User: The target is a transcriptional regulator from Komagataeibacter.

Target sequence: MKTHVLQKAVNFFGSQSGLAKAVGKKQGHVWWWLNKSTRVPVEIALRIEKATRGEISREELRPDLFDGVTVVRPTGQFVQGESGQ

Starting minibinder: SDDPLYAKLGALSVNQLKVVATSLAVKAGVSVGEVKREIRNATDEQVFGKIVDIIDDAKDPAAIKREANRVIALFQ

Structure prediction before any mutation:
Amino acid sequence: MKTHVLQKAVNFFGSQSGLAKAVGKKQGHVWWWLNKSTRVPVEIALRIEKATRGEISREELRPDLFDGVTVVRPTGQFVQGESGQ
Amino acid sequence: SDDPLYAKLGALSVNQLKVVATSLAVKAGVSVGEVKREIRNATDEQVFGKIVDIIDDAKDPAAIKREANRVIALFQ
């Protein structure tokens, strides 16, 4: 499952270019995440969570970093993912 | 759509990626010194990402892609 959730994010935005635009990156960066690293940088995971309004969470994208982490989110945001903002 | 260039770049070592990035900086007319400083201690992902930025920010991305392919061929 190394790219399953990231492919879900690509599908959410319609294309690799759509995801890239949503997170302020280029299609080539998305290619690398899908094909080489099979994970997004943590800051990109947070941007995806925000841009999907929590439908794709930081915990889904980076379970290696957020397994066992208690997350508190402000009222009126989404209810998942560790909130720094 | 997938450009075959990305797969070729993805097969390179970090040091080979640095050679490509430096050559592309020269070809694109961006500061070679700044690119070299940025990539000096960078991971393969970071150097690959810099190459993508140089290509996509260039006035003639096709010319920069041709240069990338030319440099990659030198490793073969």
């Amino acid at each position: 499952m190394k790219t399953h959730v990231l492919q879900k994010a690509v599908n959410f935005f319609g294309s690799q270019s759509g995801l890239a635009k949503a997170v302020g990156k280029k299609q080539g960066h998305v290619w690398w995440w899908l094909n080489k690293s099979t994970r997004v940088p943590v800051e990109i995971a947070l941007r995806i969570e925000k841009a999907t309004r929590g439908e794709i969470s930081r915990e889904e994208l980076r379970p290696d970093l957020f397994d066992g982490v208690t997350v508190v989110r402000p009222t009126g945001q989404f209810v998942q993912g560790e909130s720094g903002q | 759509s997938d450009d075959p260039l990305y797969a070729k770049l993805g097969a390179l070592s970090v040091n080979q990626l640095k050679v490509v990035a430096t050559s592309l900086a020269v070809k694109a007319g961006v500061s070679v010194g700044e690119v070299k400083r940025e990539i000096r201690n960078a991971t393969d992902e970071q150097v690959f990402g810099k190459i993508v930025d140089i290509i996509d920010d260039a006035k003639d991305p096709a010319a920069i892609k041709r240069e990338a392919n030319r440099v990659i061929a030198l490793f073969q």

Advisor: All structures and binding effects discussed here come from computation, not measurement.

User: What does F48Q do to the binder?

Advisor: It is predicted to impair binding severely. Phe48, in the binder's fourth helix, rests against the target's Trp31 and Trp32. With glutamine there, no reliable binding arrangement emerges. A flexible, polar amide is probably a poor substitute for a flat, hydrophobic ring against two tryptophans. The starting design remains the parent sequence.

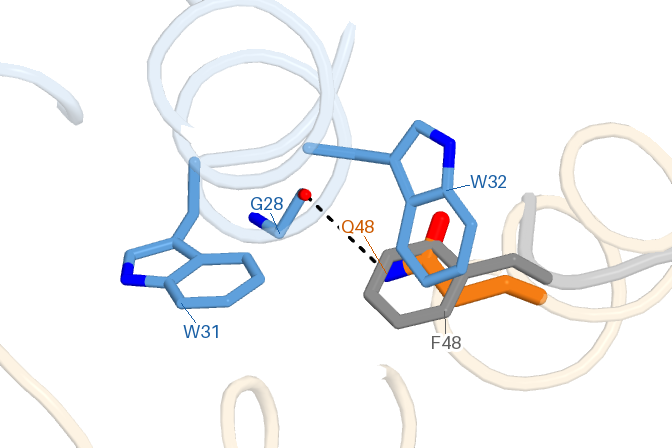
F48Q near the target's Gly28, Trp31 and Trp32, with the old side chain in gray, the new one in orange and target residues in blue. Only one of the repeated predictions is pictured each time, with dashes for its possible hydrogen bonds; a bond that most other predictions lack is treated as absent in the text.

User: How about D56R, further along that helix?

Advisor: This is also predicted to impair binding greatly, so it is dropped. Asp56 lies against the target's Lys26, and the arginine variant cannot be placed with confidence. Swapping a negative charge for a long, positive side chain beside a lysine plausibly causes repulsion or crowding.

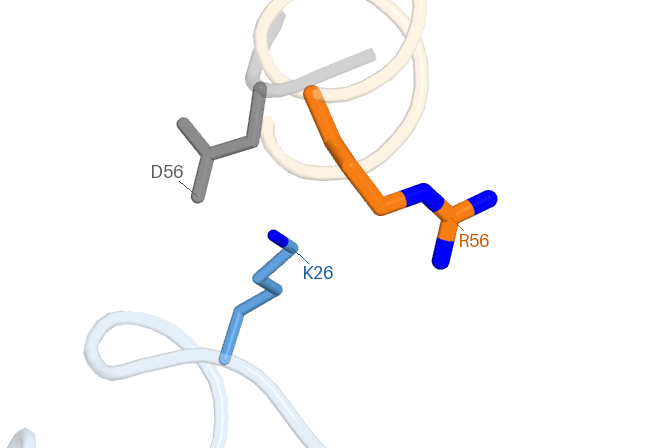
D56R beside the target's Lys26.

User: And D57M, next door?

Advisor: The prediction is that it impairs binding, and the parent sequence stays. Asp57 forms a salt bridge with the target's Lys26, whereas uncharged methionine finds no lasting contact. The binder's Asp56 takes over the bridge and its Asp2 gains a hydrogen bond to the target's Gln27, but these apparently fail to compensate.

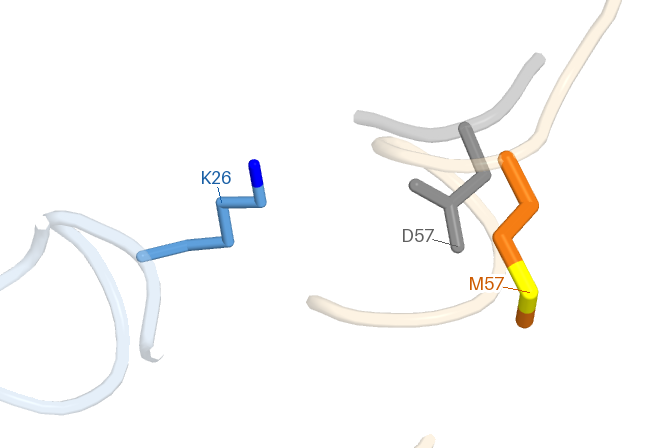
D57M with the target's Lys26.

User: What happens with F48M?

Advisor: Methionine is predicted to impair binding heavily and is not kept. In place of the phenylalanine's packing on the target's Trp31 and Trp32, there is no trustworthy pose to examine. Since methionine is hydrophobic, this suggests that the site also needs the ring's breadth or rigidity.

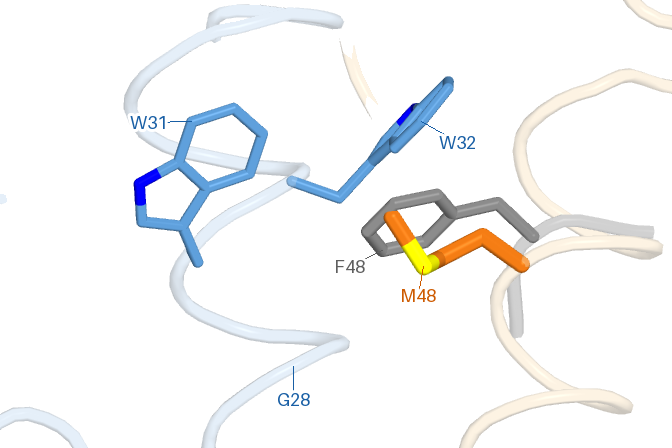
F48M among the target's Gly28, Trp31 and Trp32.

User: D57E keeps the negative charge. How does it fare?

Advisor: It is predicted to impair binding, leaving the parent sequence unchanged. Glutamate does not maintain the salt bridge to the target's Lys26, or any other steady contact. The binder's Asp56 again picks up the bridge, and its Val52 now touches the target's His29. Charge alone seems insufficient at position 57, where one extra methylene may misplace the carboxylate.

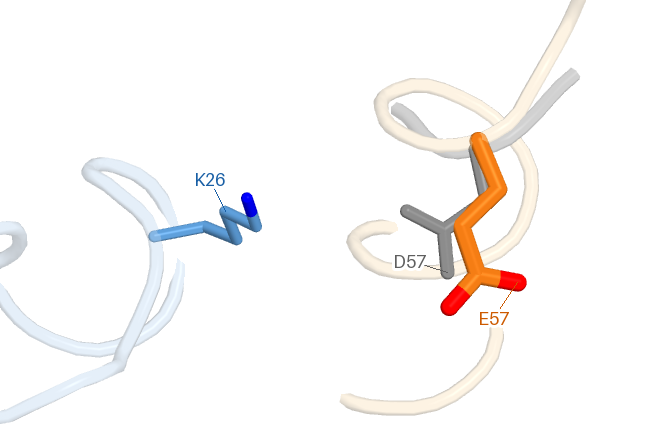
D57E near the target's Lys26.

User: What about G49A?

Advisor: This replacement is predicted to improve binding. Gly49, in the fourth helix, only grazes the target's His29. Ala49 makes a backbone hydrogen bond to it, and the binder's Val52 also settles against it. Alanine favors a helix more than glycine does, so it may steady the backbone while adding little bulk. The parent sequence now carries G49A.

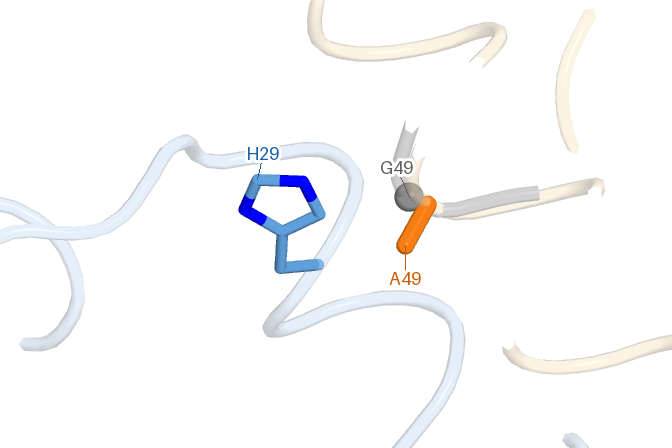
G49A beside the target's His29.

User: What does D53N+D57Y do on that background?

Advisor: Together they are predicted to impair binding, and neither is retained. In the current parent sequence both aspartates form salt bridges with the target's Lys26, while neither neutral replacement holds a contact. Ala49 also loses its hydrogen bond, and the binder's Asp2 trades its bond to the target's Trp31 for contacts with Gln16 and Ser17. Removing two charges is a likely cause, though their shares cannot be separated.

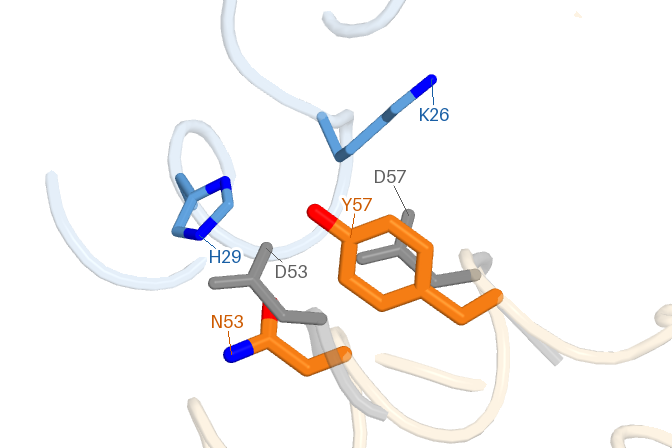
D53N+D57Y with the target's Lys26 and His29.

User: And A49Q?

Advisor: Glutamine is predicted to impair binding sharply, so alanine stays. Gln49 leans on the target's His29 without the backbone hydrogen bond. The binder also loses Asp53's salt bridge to Lys26 and Asp2's hydrogen bond to Trp31. The longer side chain may nudge the whole binder out of position.

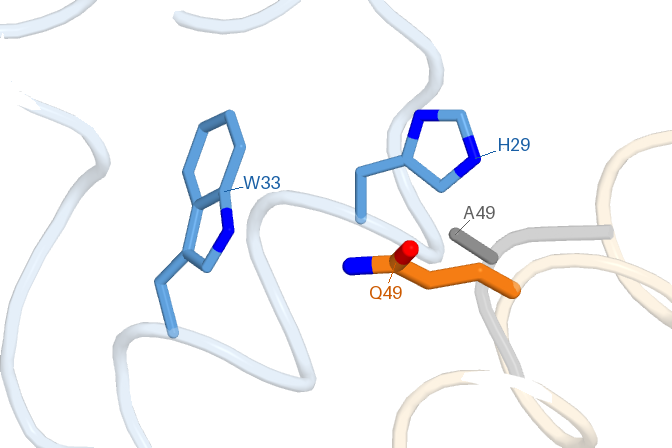
A49Q near the target's His29 and Trp33.

User: What is the result of D44F+V52W?

Advisor: The pair is predicted to impair binding substantially and is set aside. Both positions are in the fourth helix, where Asp44 sits against the target's Trp32 and Val52 fits against Lys26, Gly28 and His29. The variant yields no dependable pose. Tryptophan could be too large for the valine's space, but either replacement might be responsible.

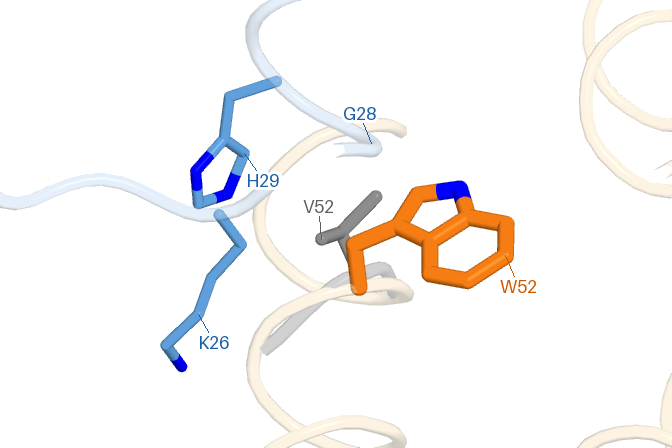
V52W laid onto the parent sequence's pose, with the target's Lys26, Gly28 and His29.

User: How does E34K+L74Q turn out?

Advisor: It is predicted to improve binding, and both replacements join G49A in the parent sequence. Position 34 is in the binder's third helix and position 74 in its fifth. Neither touches the target consistently, before or after, so the contacts do not explain the gain. Reversing one charge and making a hydrophobic position polar might act through the binder's own fold, but neither change can be credited alone.

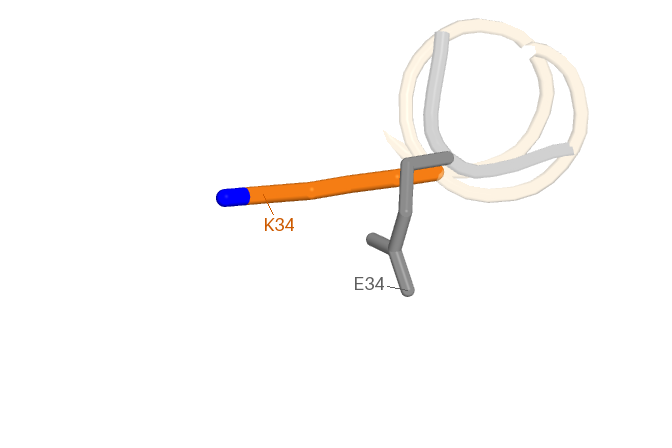
E34K, with no target residue close enough to be drawn.

User: What about D2W+E45V?

Advisor: This combination is predicted to impair binding badly and is discarded. Asp2, in the binder's first helix, hydrogen-bonds to the target's Gln16 and Trp31 and also rests on Trp31. Trp2 keeps only the packing. In the fourth helix, Val45 touches the target's Trp32, as Glu45 does. The lost hydrogen bonds may matter, as may valine's weaker helix preference, but this round cannot distinguish them.

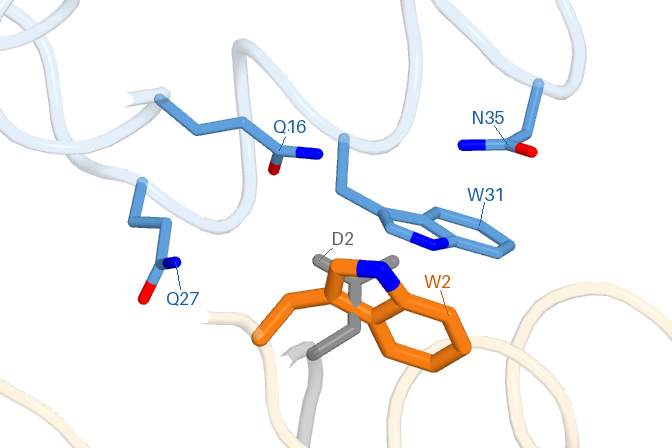
D2W with the target's Gln16, Gln27, Trp31 and Asn35.

User: And D2E+D44Q?

Advisor: These are predicted to impair binding, so the parent sequence stands. Glu2 keeps none of the aspartate's contacts with the target's Gln16 and Trp31, while Gln44 still lies against Trp32. The visible loss is at position 2, perhaps because glutamate is too long, although removing the charge at 44 could contribute.

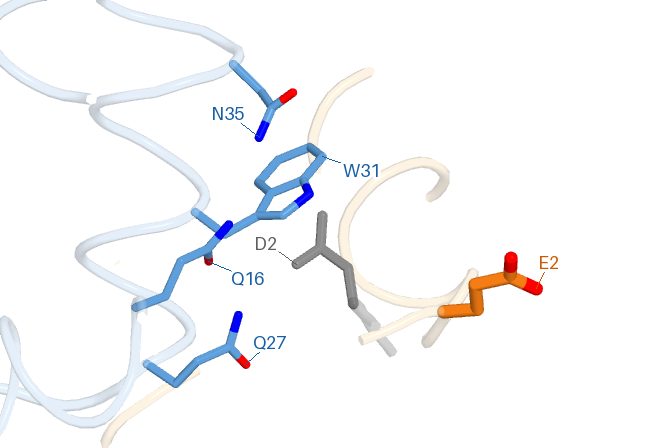
D2E with the target's Gln16, Gln27, Trp31 and Asn35.

User: What does A49V do?

Advisor: Valine is predicted to impair binding by a wide margin and is not adopted. Like glutamine, it touches the target's His29 but gives up the backbone hydrogen bond. The binder's Asp2 also stops packing on the target's Trp31. A branched side chain probably prevents the close approach that alanine allows.

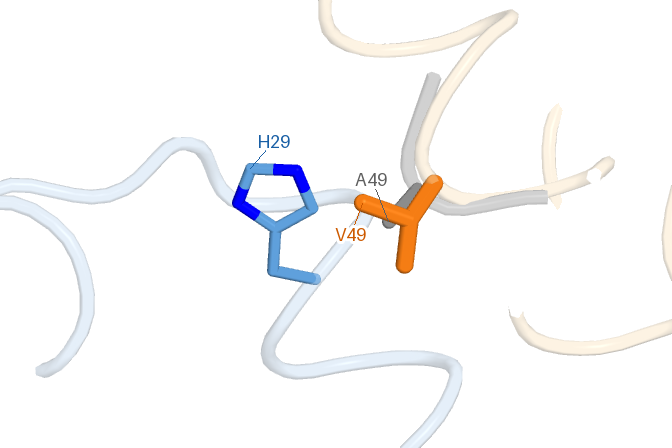
A49V beside the target's His29.

User: And the smaller A49S?

Advisor: Serine too is predicted to impair binding strongly, so Ala49 remains. A side-chain hydrogen bond to the target's His29 replaces the backbone one, while the binder loses Asp53's salt bridge to Lys26 and Asp2's packing on Trp31. Taken with glycine, glutamine and valine, this suggests that the position benefits from a methyl group but tolerates little more, even a hydroxyl that finds a partner.

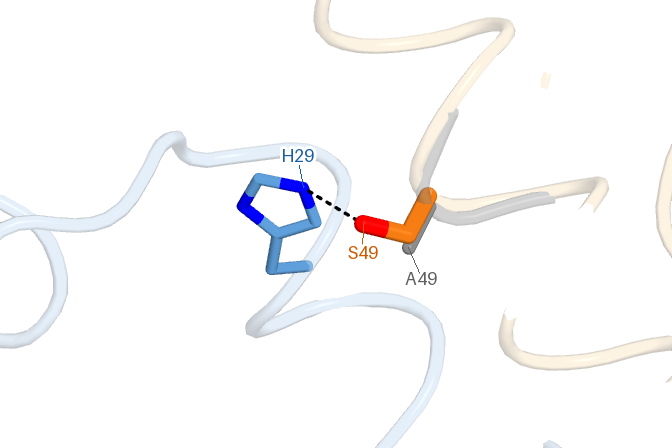
A49S beside the target's His29.

User: How does D56F compare with the parent sequence?

Advisor: It is predicted to impair binding considerably and is left out. Phenylalanine lies against the target's Lys26 just as aspartate does, so the contacts alone do not account for the drop. Both this replacement and D56R remove a negative charge and add bulk, which suggests that a small acid suits the lysine's surroundings.

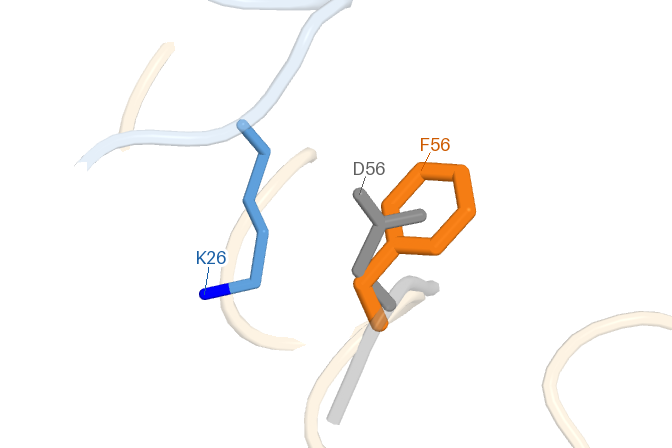
D56F next to the target's Lys26.

User: What happens with D3N?

Advisor: Asparagine is predicted to improve binding and enters the parent sequence. Asp3, in the first helix, has no stable contact with the target. Asn3 hydrogen-bonds to the target's Gln27 and rests on Trp31, while the binder's Asp2 gives up its packing on that ring. A neutral amide can both donate and accept hydrogen bonds, and is probably easier to place against a tryptophan than a charged group.

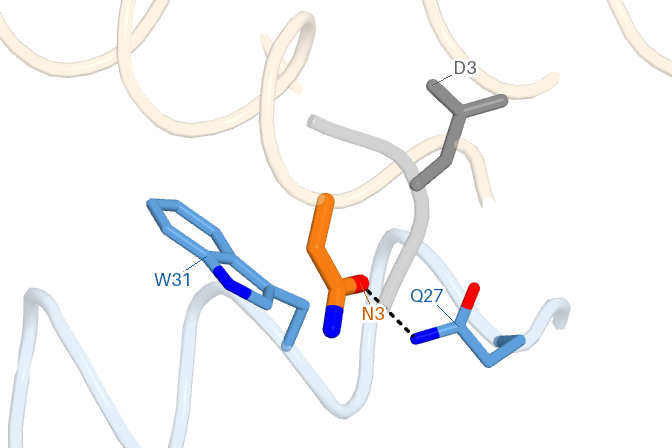
D3N with the target's Gln27 and Trp31.

User: And F48L?

Advisor: Leucine is predicted to impair binding drastically, so Phe48 stays. As with glutamine and methionine, the packing on the target's Trp31 and Trp32 gives way to a complex too uncertain to interpret. All three lack an aromatic ring, which is likely what these tryptophans need.

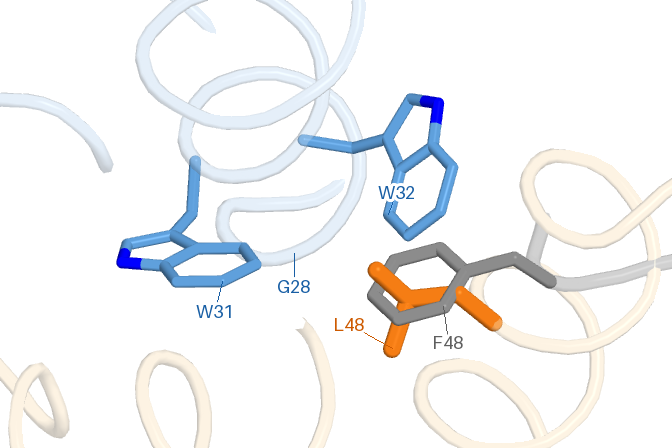
F48L among the target's Gly28, Trp31 and Trp32.

User: Which design is best overall?

Advisor: The one carrying D3N+E34K+G49A+L74Q. It is predicted to bind far better than the starting design, and its interface is modelled with confidence.

Final sequence: SDNPLYAKLGALSVNQLKVVATSLAVKAGVSVGKVKREIRNATDEQVFAKIVDIIDDAKDPAAIKREANRVIAQFQ

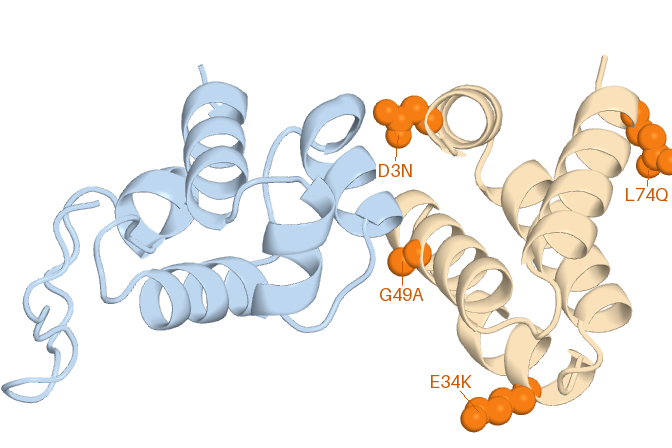
The final complex, with the target in pale blue, the binder in pale orange and side chains that differ from the start as orange spheres.

User: What does this target want from a binder?

Advisor: The predictions favor an aromatic ring against the target's Trp31 and Trp32, supplied by Phe48 in the binder's fourth helix. Along that helix, Asp44 and Glu45 flank Trp32, with Glu45 also hydrogen-bonding to Trp33, and compact Val52 fits against Lys26, Gly28 and His29. Those three binder positions change only in paired replacements, so their individual needs are less certain.

Beside the target's His29, the favored residue is alanine at 49, which permits a backbone hydrogen bond. Around its Lys26, short acidic side chains are preferred, with Asp53 and Asp57 forming salt bridges and Asp56 alongside.

The binder's first helix adds a neutral amide at 3 for the target's Gln27 and Trp31. Its Tyr6 packs on Gly28 and Trp31, and the backbone of Gly10 bonds to Lys36, though neither position is varied. Lys34 and Gln74 are favored as a pair, away from the interface.

The predictions argue against losing the ring at 48, exceeding alanine's size at 49, putting bulky or positive residues at 56, and neutralizing or lengthening the acid at 57.